A binder for this site on a HEPN domain-containing protein from a Candidatus Woesearchaeota archaeon has to deal with greasy and charged surfaces side by side. The target's helices display aromatic rings (Y3, W10, Y111, F114) among lysines (K6, K7, K13, K14) and glutamates (E88, E95). Rings tend to favor nonpolar cover, while charges need water or a polar partner.

Target sequence: MTYAEKKLNWCLKKAEKEGRKHRGLHIIAQDTRKADDYIKKAEHNLEVMRYLISGGFNDWAISASFYAHYHCLSAILQKFGYESRNQECTFVAIEHLIEQGKISLQKADLYKIFASERKNELEEADIVDLRERFQYGTETLIEKERINALLKQTINFIEKTKGILQT

Starting binder, an 81-residue minibinder: DLFRAFRNNSEFLNQAVAIFDDLDDELEDFFFDVMDDISDFFRNQGDDAEDLFARLFAKAQTPAQRALLRRLRAEFRRARQ

Predicted complex (target, then binder):
Amino acid sequence: MTYAEKKLNWCLKKAEKEGRKHRGLHIIAQDTRKADDYIKKAEHNLEVMRYLISGGFNDWAISASFYAHYHCLSAILQKFGYESRNQECTFVAIEHLIEQGKISLQKADLYKIFASERKNELEEADIVDLRERFQYGTETLIEKERINALLKQTINFIEKTKGILQT
Amino acid sequence: DLFRAFRNNSEFLNQAVAIFDDLDDELEDFFFDVMDDISDFFRNQGDDAEDLFARLFAKAQTPAQRALLRRLRAEFRRARQ
């Protein structure tokens, strides 16, 4: 068994022992309506991302991108009969679906989502730095290109997820 | 770099499977808690492995948990080579 399979089984055991509190993975009936609700949440976070970019809050926009991606993963889980309130169990369930060939994602794509969110939290926790950038009204050309690339990536991931849900 | 971090984490996870297969059931929760911390270190491109393992050893409450950490540290070091 792979690491993902072993951790998946552990996530299922935690849910059995501890209920729906926070630390497990639940097997549920497949629910396309609930999956569509998660896509709506992802699209809401995309609109939040656009608003934050327009206001010059690129660091916060990175977090909005993460939540848009995360809701897409939750939508996929709903299609395949899984639900979790734990990010690690969500990621491992998606890795399991990738390993089974059930969805057209790569593990590296999943790794990028988590790494980007973590780096943003470490770098963008400083409200003073954000205010200084806004006060001077400047962003470097490199920052604008980076955030625009992330915006395109977020849009593409939502569209890719919709495709996964329709198969 | 993020690609190297992904490769190192993937290599570590592959080696940790053998450790898990030898593991007493009572150590499973500790194992996955520690594995999450180590994976976070790789994902965040961490550079202070001594600090990471000092914190992990501080979590250990039993000789079995410490022995598990020594095995995981050995595989961690191999994955970073």
């Amino acid at each position: 068994m792979t690491y993902a399979e072993k951790k998946l089984n552990w996530c299922l055991k935690k849910a059995e022992k501890e209920g729906r509190k926070h630390r497990g993975l639940h097997i549920i009936a497949q629910d396309t309506r609930k999956a569509d609700d998660y896509i709506k949440k992802a699209e809401h976070n995309l609109e939040v991302m656009r608003y934050l970019i327009s206001g010059g809050f690129n660091d916060w926009a990175i977090s909005a991108s993460f939540y848009a991606h995360y809701h897409c993963l939750s939508a996929i889980l709903q299609k395949f009969g899984y639900e979790s309130r734990n990010q690690e169990c969500t990621f491992v369930a998606i890795e399991h679906l990738i390993e089974q060939g059930k969805i057209s994602l790569q593990k590296a794509d999943l790794y990028k989502i988590f790494a980007s969110e973590r780096k943003n939290e470490l770098e963008e926790a400083d409200i003073v730095d954000l205010r200084e950038r806004f006060q001077y009204g400047t962003e470097t050309l490199i920052e604008k290109e980076r955030i625009n690339a992330l915006l395109k990536q977020t849009i593409n991931f939502i569209e890719k997820t919709k495709g996964i849900l329709q198969t | 770099d993020l690609f190297r971090a992904f490769r190192n984490n993937s290599e570590f996870l592959n080696q940790a499977v053998a450790i898990f297969d030898d593991l007493d059931d009572e150590l499973e929760d500790f194992f996955f808690d520690v594995m999450d911390d180590i994976s976070d270190f790789f994902r965040n491109q961490g550079d202070d492995a001594e600090d990471l393992f000092a914190r992990l050893f501080a979590k250990a409450q039993t000789p079995a948990q410490r022995a598990l950490l020594r095995r995981l540290r050995a595989e961690f070091r191999r994955a970073r080579q």

The binder meets the site with its first two helices. All structures and binding effects here are model predictions, and experiments might show otherwise. Each trial is compared with the current lead, initially the starting design.

Trial 1 makes the substitution E28Q in helix 2. In its presence, predicted binding appears greatly diminished. E28 forms a salt bridge with target K13, whereas the similarly sized but neutral glutamine only grazes K13 and W10. Binder D25 takes over the bridge, but the pose shifts and packing is lost against target Y3, W10 and Y111. The charge may help hold the helix in register.

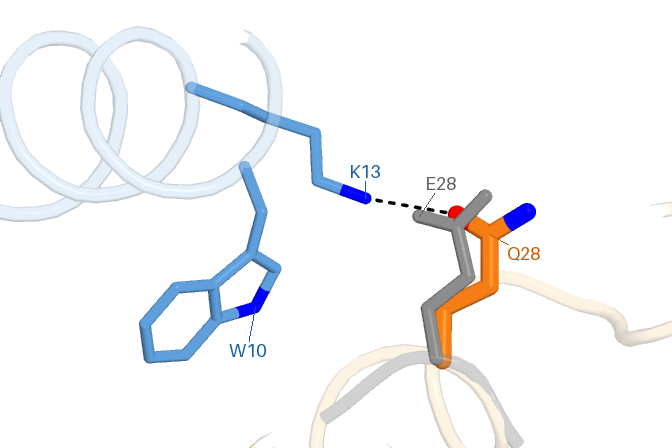
Binder E28Q beside target W10 and K13, with the old side chain in gray, the new one in orange and target residues in blue. The close-ups each come from a single predicted structure, whose polar contacts are dashed; some don't hold up in repeat predictions, and the text doesn't count them.

Trial 2 pairs F32S with R43F, both in helix 2. The bottom line is much poorer predicted binding, with no reliable pose. In the current lead, F32 nestles against target Y3, K6, K7 and W10, a space serine is too small to fill. R43 pairs with target E88, makes a backbone hydrogen bond with Y111 and lies against Y111 and F114. Phenylalanine cannot supply that charge, so either substitution could be responsible.

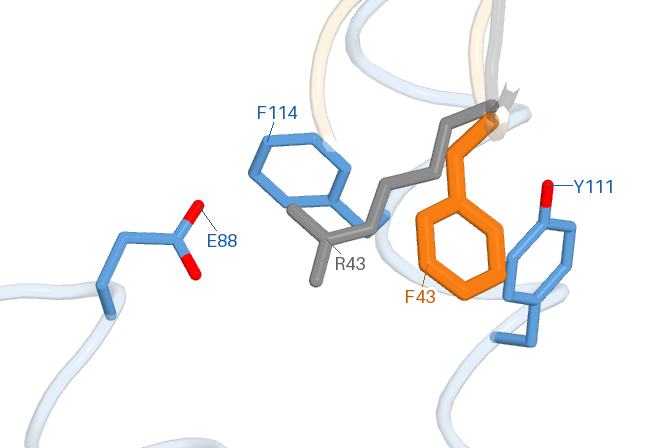
R43F with target E88, Y111 and F114, the variant overlaid on the earlier design's pose.

Trial 3 introduces L13R in helix 1, and the predicted binding outlook is positive. Leucine rests on target Y3. Arginine keeps that contact and adds a salt bridge to target E95, although binder F31 loses touch with Y3. Its long aliphatic stem and charged tip seem well suited to a ring with an acid nearby. This variant becomes the current lead.

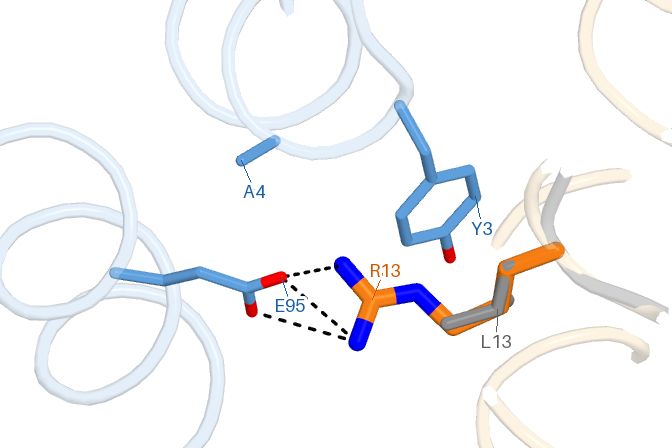
L13R with target Y3, A4 and E95.

Trial 4 tests F20M in helix 1, and the model calls binding about unchanged from the current lead. Methionine lies against target K6 as phenylalanine does, suggesting that this contact needs no ring. Binder D25 gains a bridge to target K13 and binder E28 settles against target W10, without evident benefit. F20 stays.

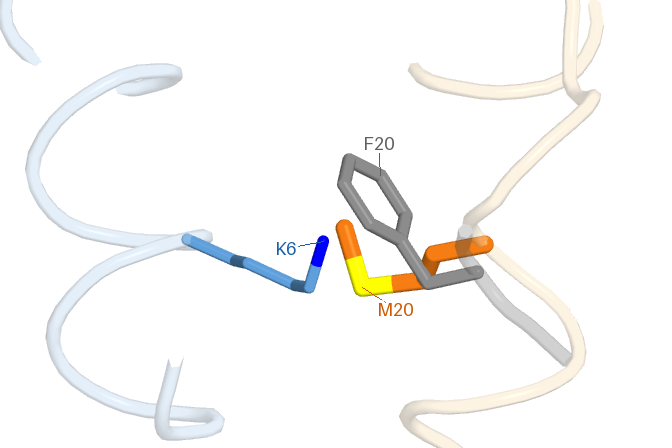
F20M with target K6.

Trial 5 makes F20D at the same position. After this substitution, the binder is predicted to bind much as before. Aspartate still touches target K6, and binder E28 again meets target W10. An acid beside a lysine might be expected to pair with it, but no salt bridge appears there. The current lead is retained.

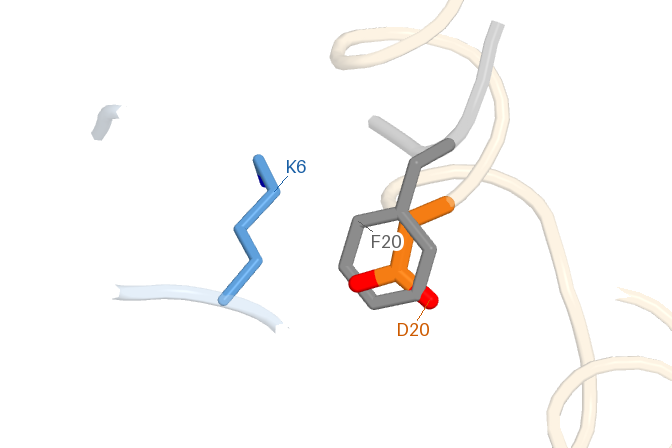
F20D with target K6.

Trial 6 tries E28L in helix 2. With it present, modelled binding appears diminished. Leucine lies against target W10 but gives up the salt bridge to target K13, which again passes to binder D25. Both uncharged replacements fare worse than glutamate, suggesting that the charge matters at this particular position. Leucine's contact with the ring may explain why it costs less than glutamine.

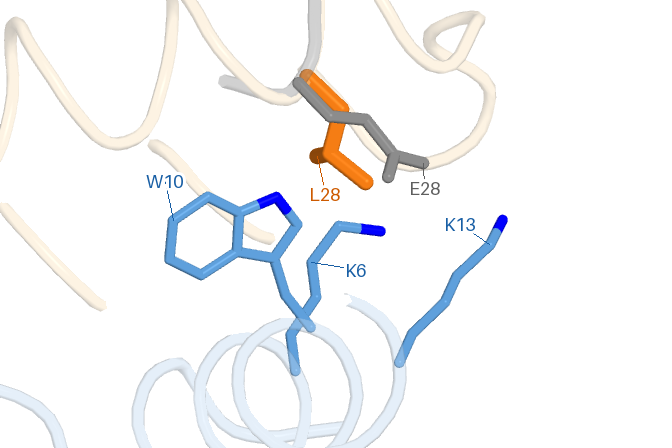
E28L with target K6, W10 and K13.

Trial 7 introduces M35L in helix 2, and the bottom line is poorer predicted binding. Both side chains press against target Y3, so the contacts alone do not explain the loss. Possibly the flexible, unbranched methionine molds to the ring in a way that branched leucine cannot.

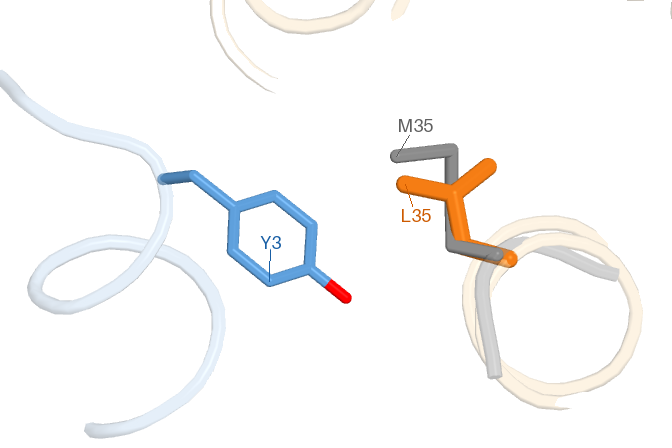
M35L with target Y3.

Trial 8 combines F6P in helix 1 with M35Q in helix 2. The predicted outlook for binding is strongly negative, and the model settles on no dependable pose. Binder F6 ordinarily covers target K107, A108 and Y111. Proline removes that ring and tends to disrupt a helix, while glutamine puts a polar amide where M35 meets target Y3. Their effects cannot be separated here.

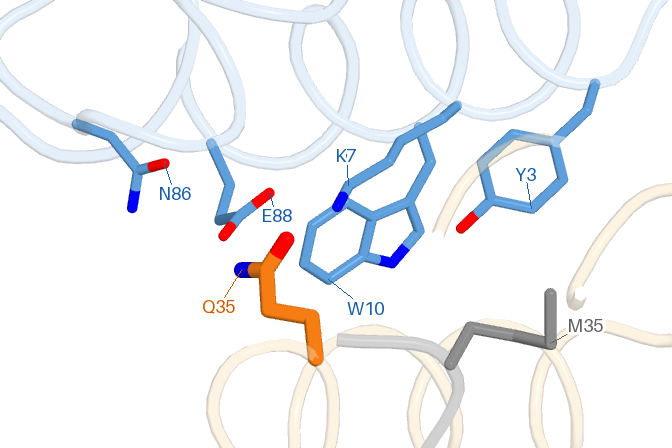
M35Q with target Y3, K7, W10, N86 and E88, the variant overlaid on the earlier design's pose.

Trial 9 joins A5N in helix 1 to M35H in helix 2. The computed call is binding greatly weakened relative to the current lead, with no trustworthy placement on the target. A5 sits against target Y111 and shares a backbone hydrogen bond with it, so the larger asparagine may crowd that approach. Histidine is stiffer and more polar than the methionine on target Y3. Either or both may contribute.

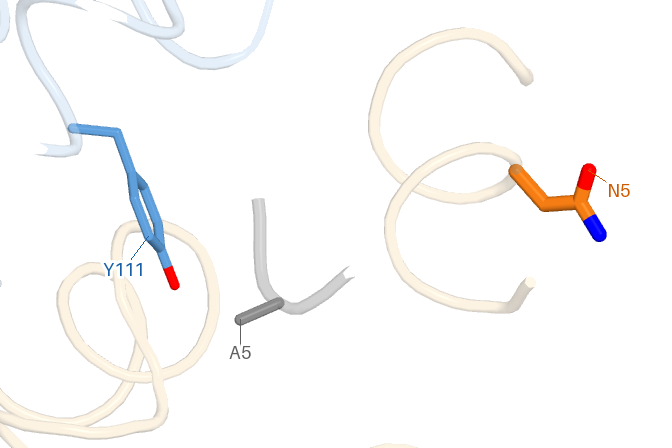
A5N with target Y111, the variant overlaid on the earlier design's pose.

Trial 10 tests F6M in helix 1, after which the binder is expected to bind about as before. Methionine covers the same target residues as phenylalanine, K107, A108 and Y111, though binder F42 loses its backbone hydrogen bond with Y111. Nonpolar surface seems to be enough here, even without a ring. The current lead keeps F6.

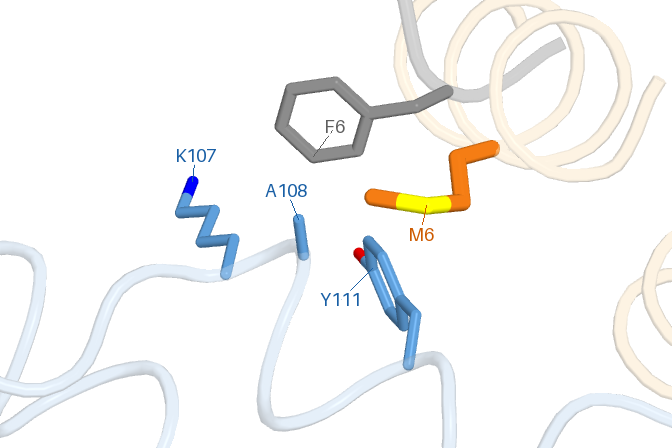
F6M with target K107, A108 and Y111.

Trial 11 makes M35S in helix 2. In its presence, predicted binding appears sharply diminished, and no convincing pose emerges. Short, polar serine probably leaves target Y3 without the cover that methionine provides. This substitution comes alone, so a change at position 35 is enough to unsettle the modelled complex. That makes the position a suspect in trials 8 and 9 without clearing the other substitutions.

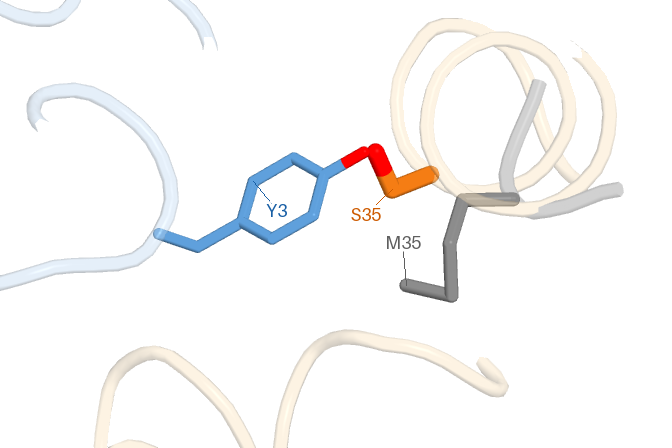
M35S with target Y3, the variant overlaid on the earlier design's pose.

Trial 12 tries F20Q in helix 1. The bottom line is that predicted binding is essentially unaffected. Glutamine keeps the contact with target K6, binder V17 adds a backbone hydrogen bond with that lysine, and binder E28 meets target W10. Nonpolar, acidic and neutral polar side chains all serve about equally at position 20, perhaps because a flexible lysine adapts to its neighbor. The current lead stands.

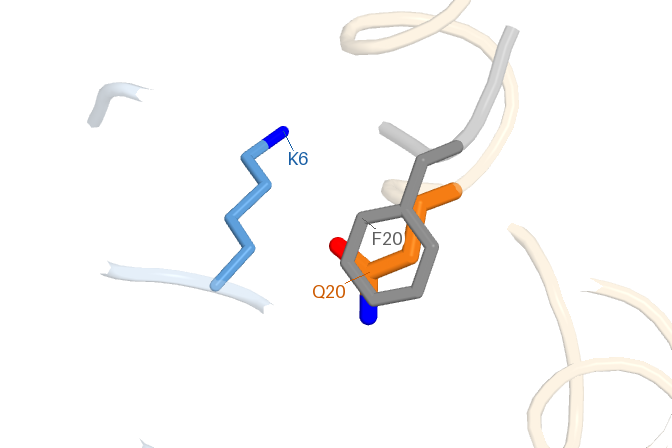
F20Q with target K6.

Trial 13 pairs R13Q in helix 1 with N44R in helix 2, and the predicted binding outlook is neutral. Glutamine stays on target Y3 but drops the bridge to E95. Position 44 trades contact with target R118 for a salt bridge to E117, while binder Q45 moves against R118. The hydrogen bond from binder F42 to target Y111 gives way to one from binder N9. Gains may offset losses, though neither substitution is tested alone, and neither is kept.

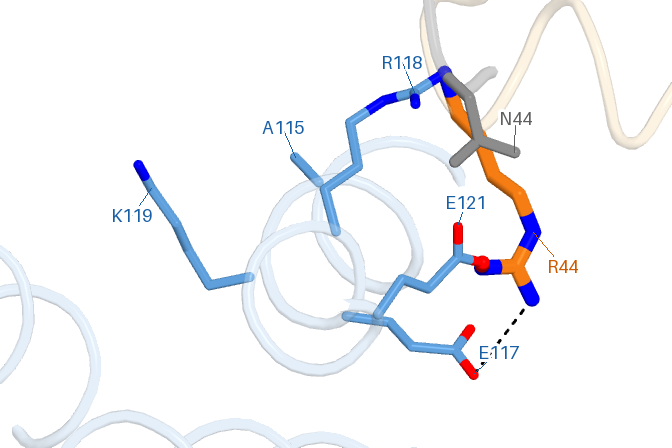
N44R with target A115, E117, R118, K119 and E121.

Trial 14 combines F6N in helix 1 with R43K in helix 2. The model calls binding weakened relative to the current lead. Asparagine merely brushes target Y111. Lysine keeps arginine's charge and its contact with target F114, yet loses both the E88 bridge and the hold on Y111. Binder L2 and F42 also let go of Y111. Uncovering that ring plausibly explains the decline, and both substitutions may share in it.

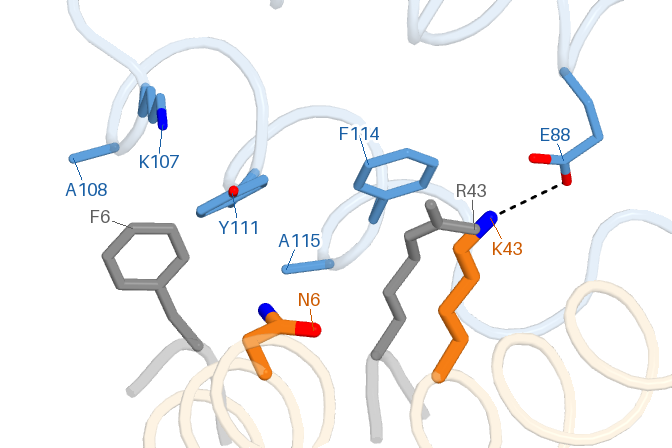
F6N and R43K with target E88, K107, A108, Y111, F114 and A115.

Trial 15 introduces F6V in helix 1. After it, the binder likely binds as before, according to the prediction. The smaller valine no longer reaches target K107 but still touches A108 and Y111, and binder N9 replaces F42 as a hydrogen-bond partner of Y111. The K107 contact therefore looks dispensable when the rest stays covered. The current lead is unchanged.

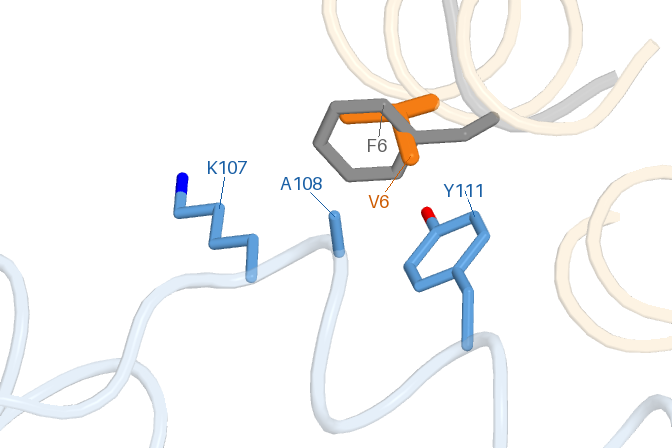
F6V with target K107, A108 and Y111.

Trial 16 joins F6R in helix 1 to R43Q in helix 2. In their presence, computed binding appears severely diminished. The binder adopts a different pose, in which R6 skims target E132 and Q43 hydrogen-bonds to target R23. Both positions leave Y111, and position 43 no longer pairs with E88. These new contacts more likely reflect the loss of the original fit than a useful alternative.

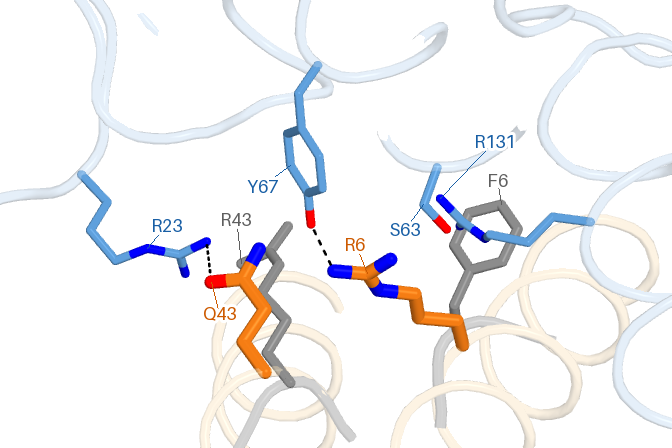
F6R and R43Q with target R23, S63, Y67 and R131, the old binder overlaid on the new pose.

Trial 17 pairs F20Y in helix 1 with S39N in helix 2. The bottom line is improved predicted binding. Tyrosine keeps a ring against target K6 and adds a hydroxyl, while asparagine lightly touches target Y3, where serine has no stable contact. Binder E28 meets target W10, and binder N9 replaces F42 in hydrogen bonding to target Y111. Those shifts also occur in neutral trials, so the contacts do not clearly explain the gain, and neither substitution can take the credit alone. Both pass into the current lead.

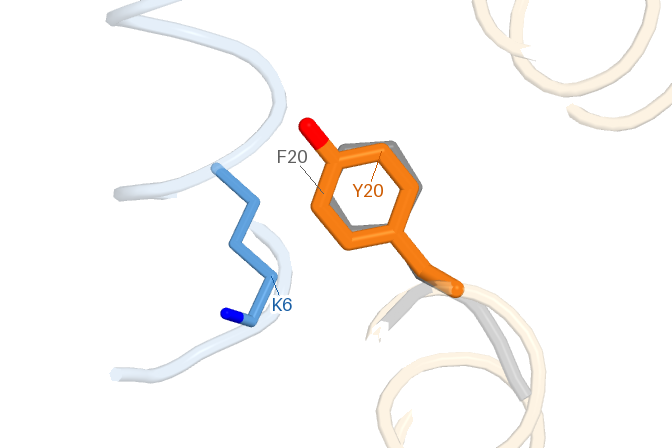
F20Y with target K6.

Trial 18 tests F6E in helix 1, and the predicted outlook for binding is negative. Glutamate still touches target Y111 but leaves A108 and K107, forming no salt bridge with the lysine. Binder A5 and R43 lose their backbone hydrogen bonds with Y111, and R43 slips off target A115. Since methionine and valine are tolerated, the likely problem is a charge on a patch that prefers nonpolar cover.

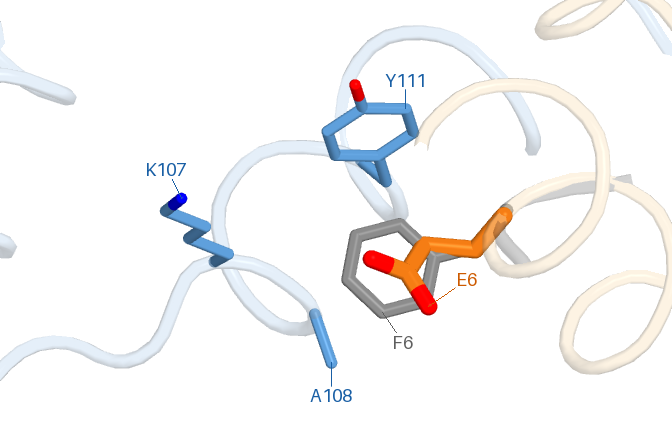
F6E with target K107, A108 and Y111.

The best design overall comes from trial 17 and carries L13R, F20Y and S39N. It is predicted to bind far better than the starting design, with a confidently modelled interface.

Final sequence: DLFRAFRNNSEFRNQAVAIYDDLDDELEDFFFDVMDDINDFFRNQGDDAEDLFARLFAKAQTPAQRALLRRLRAEFRRARQ

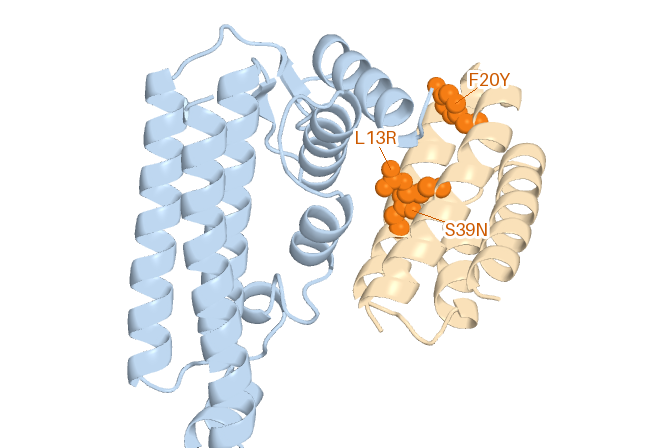
The whole final complex, with the target in pale blue, the binder in pale orange and side chains that differ from the start as orange spheres.

The predictions favor a binder that covers two aromatic patches and places matching charges around them. At target Y3 and W10, they favor methionine at binder position 35, where even leucine falls short, and arginine at 13 to span Y3 and E95. The large ring of binder F32 sits centrally in this patch, though it is never changed alone. At target Y111, binder position 6 wants a nonpolar side chain, with phenylalanine, methionine and valine all serving. Binder A5 and R43 also hold this patch, R43 linking it to target E88, and both are worth keeping on the evidence of paired substitutions.

Along the target's lysines, the predictions favor glutamate at binder position 28 for K13, while binder D21, D29 and D36 supply untested bridges to target K6, K14 and K7. Position 20 is permissive, and its best result comes with tyrosine alongside asparagine at 39. The changes to avoid are neutralizing position 28, putting a small or polar residue at 35, and bringing charge into the nonpolar contact at 6.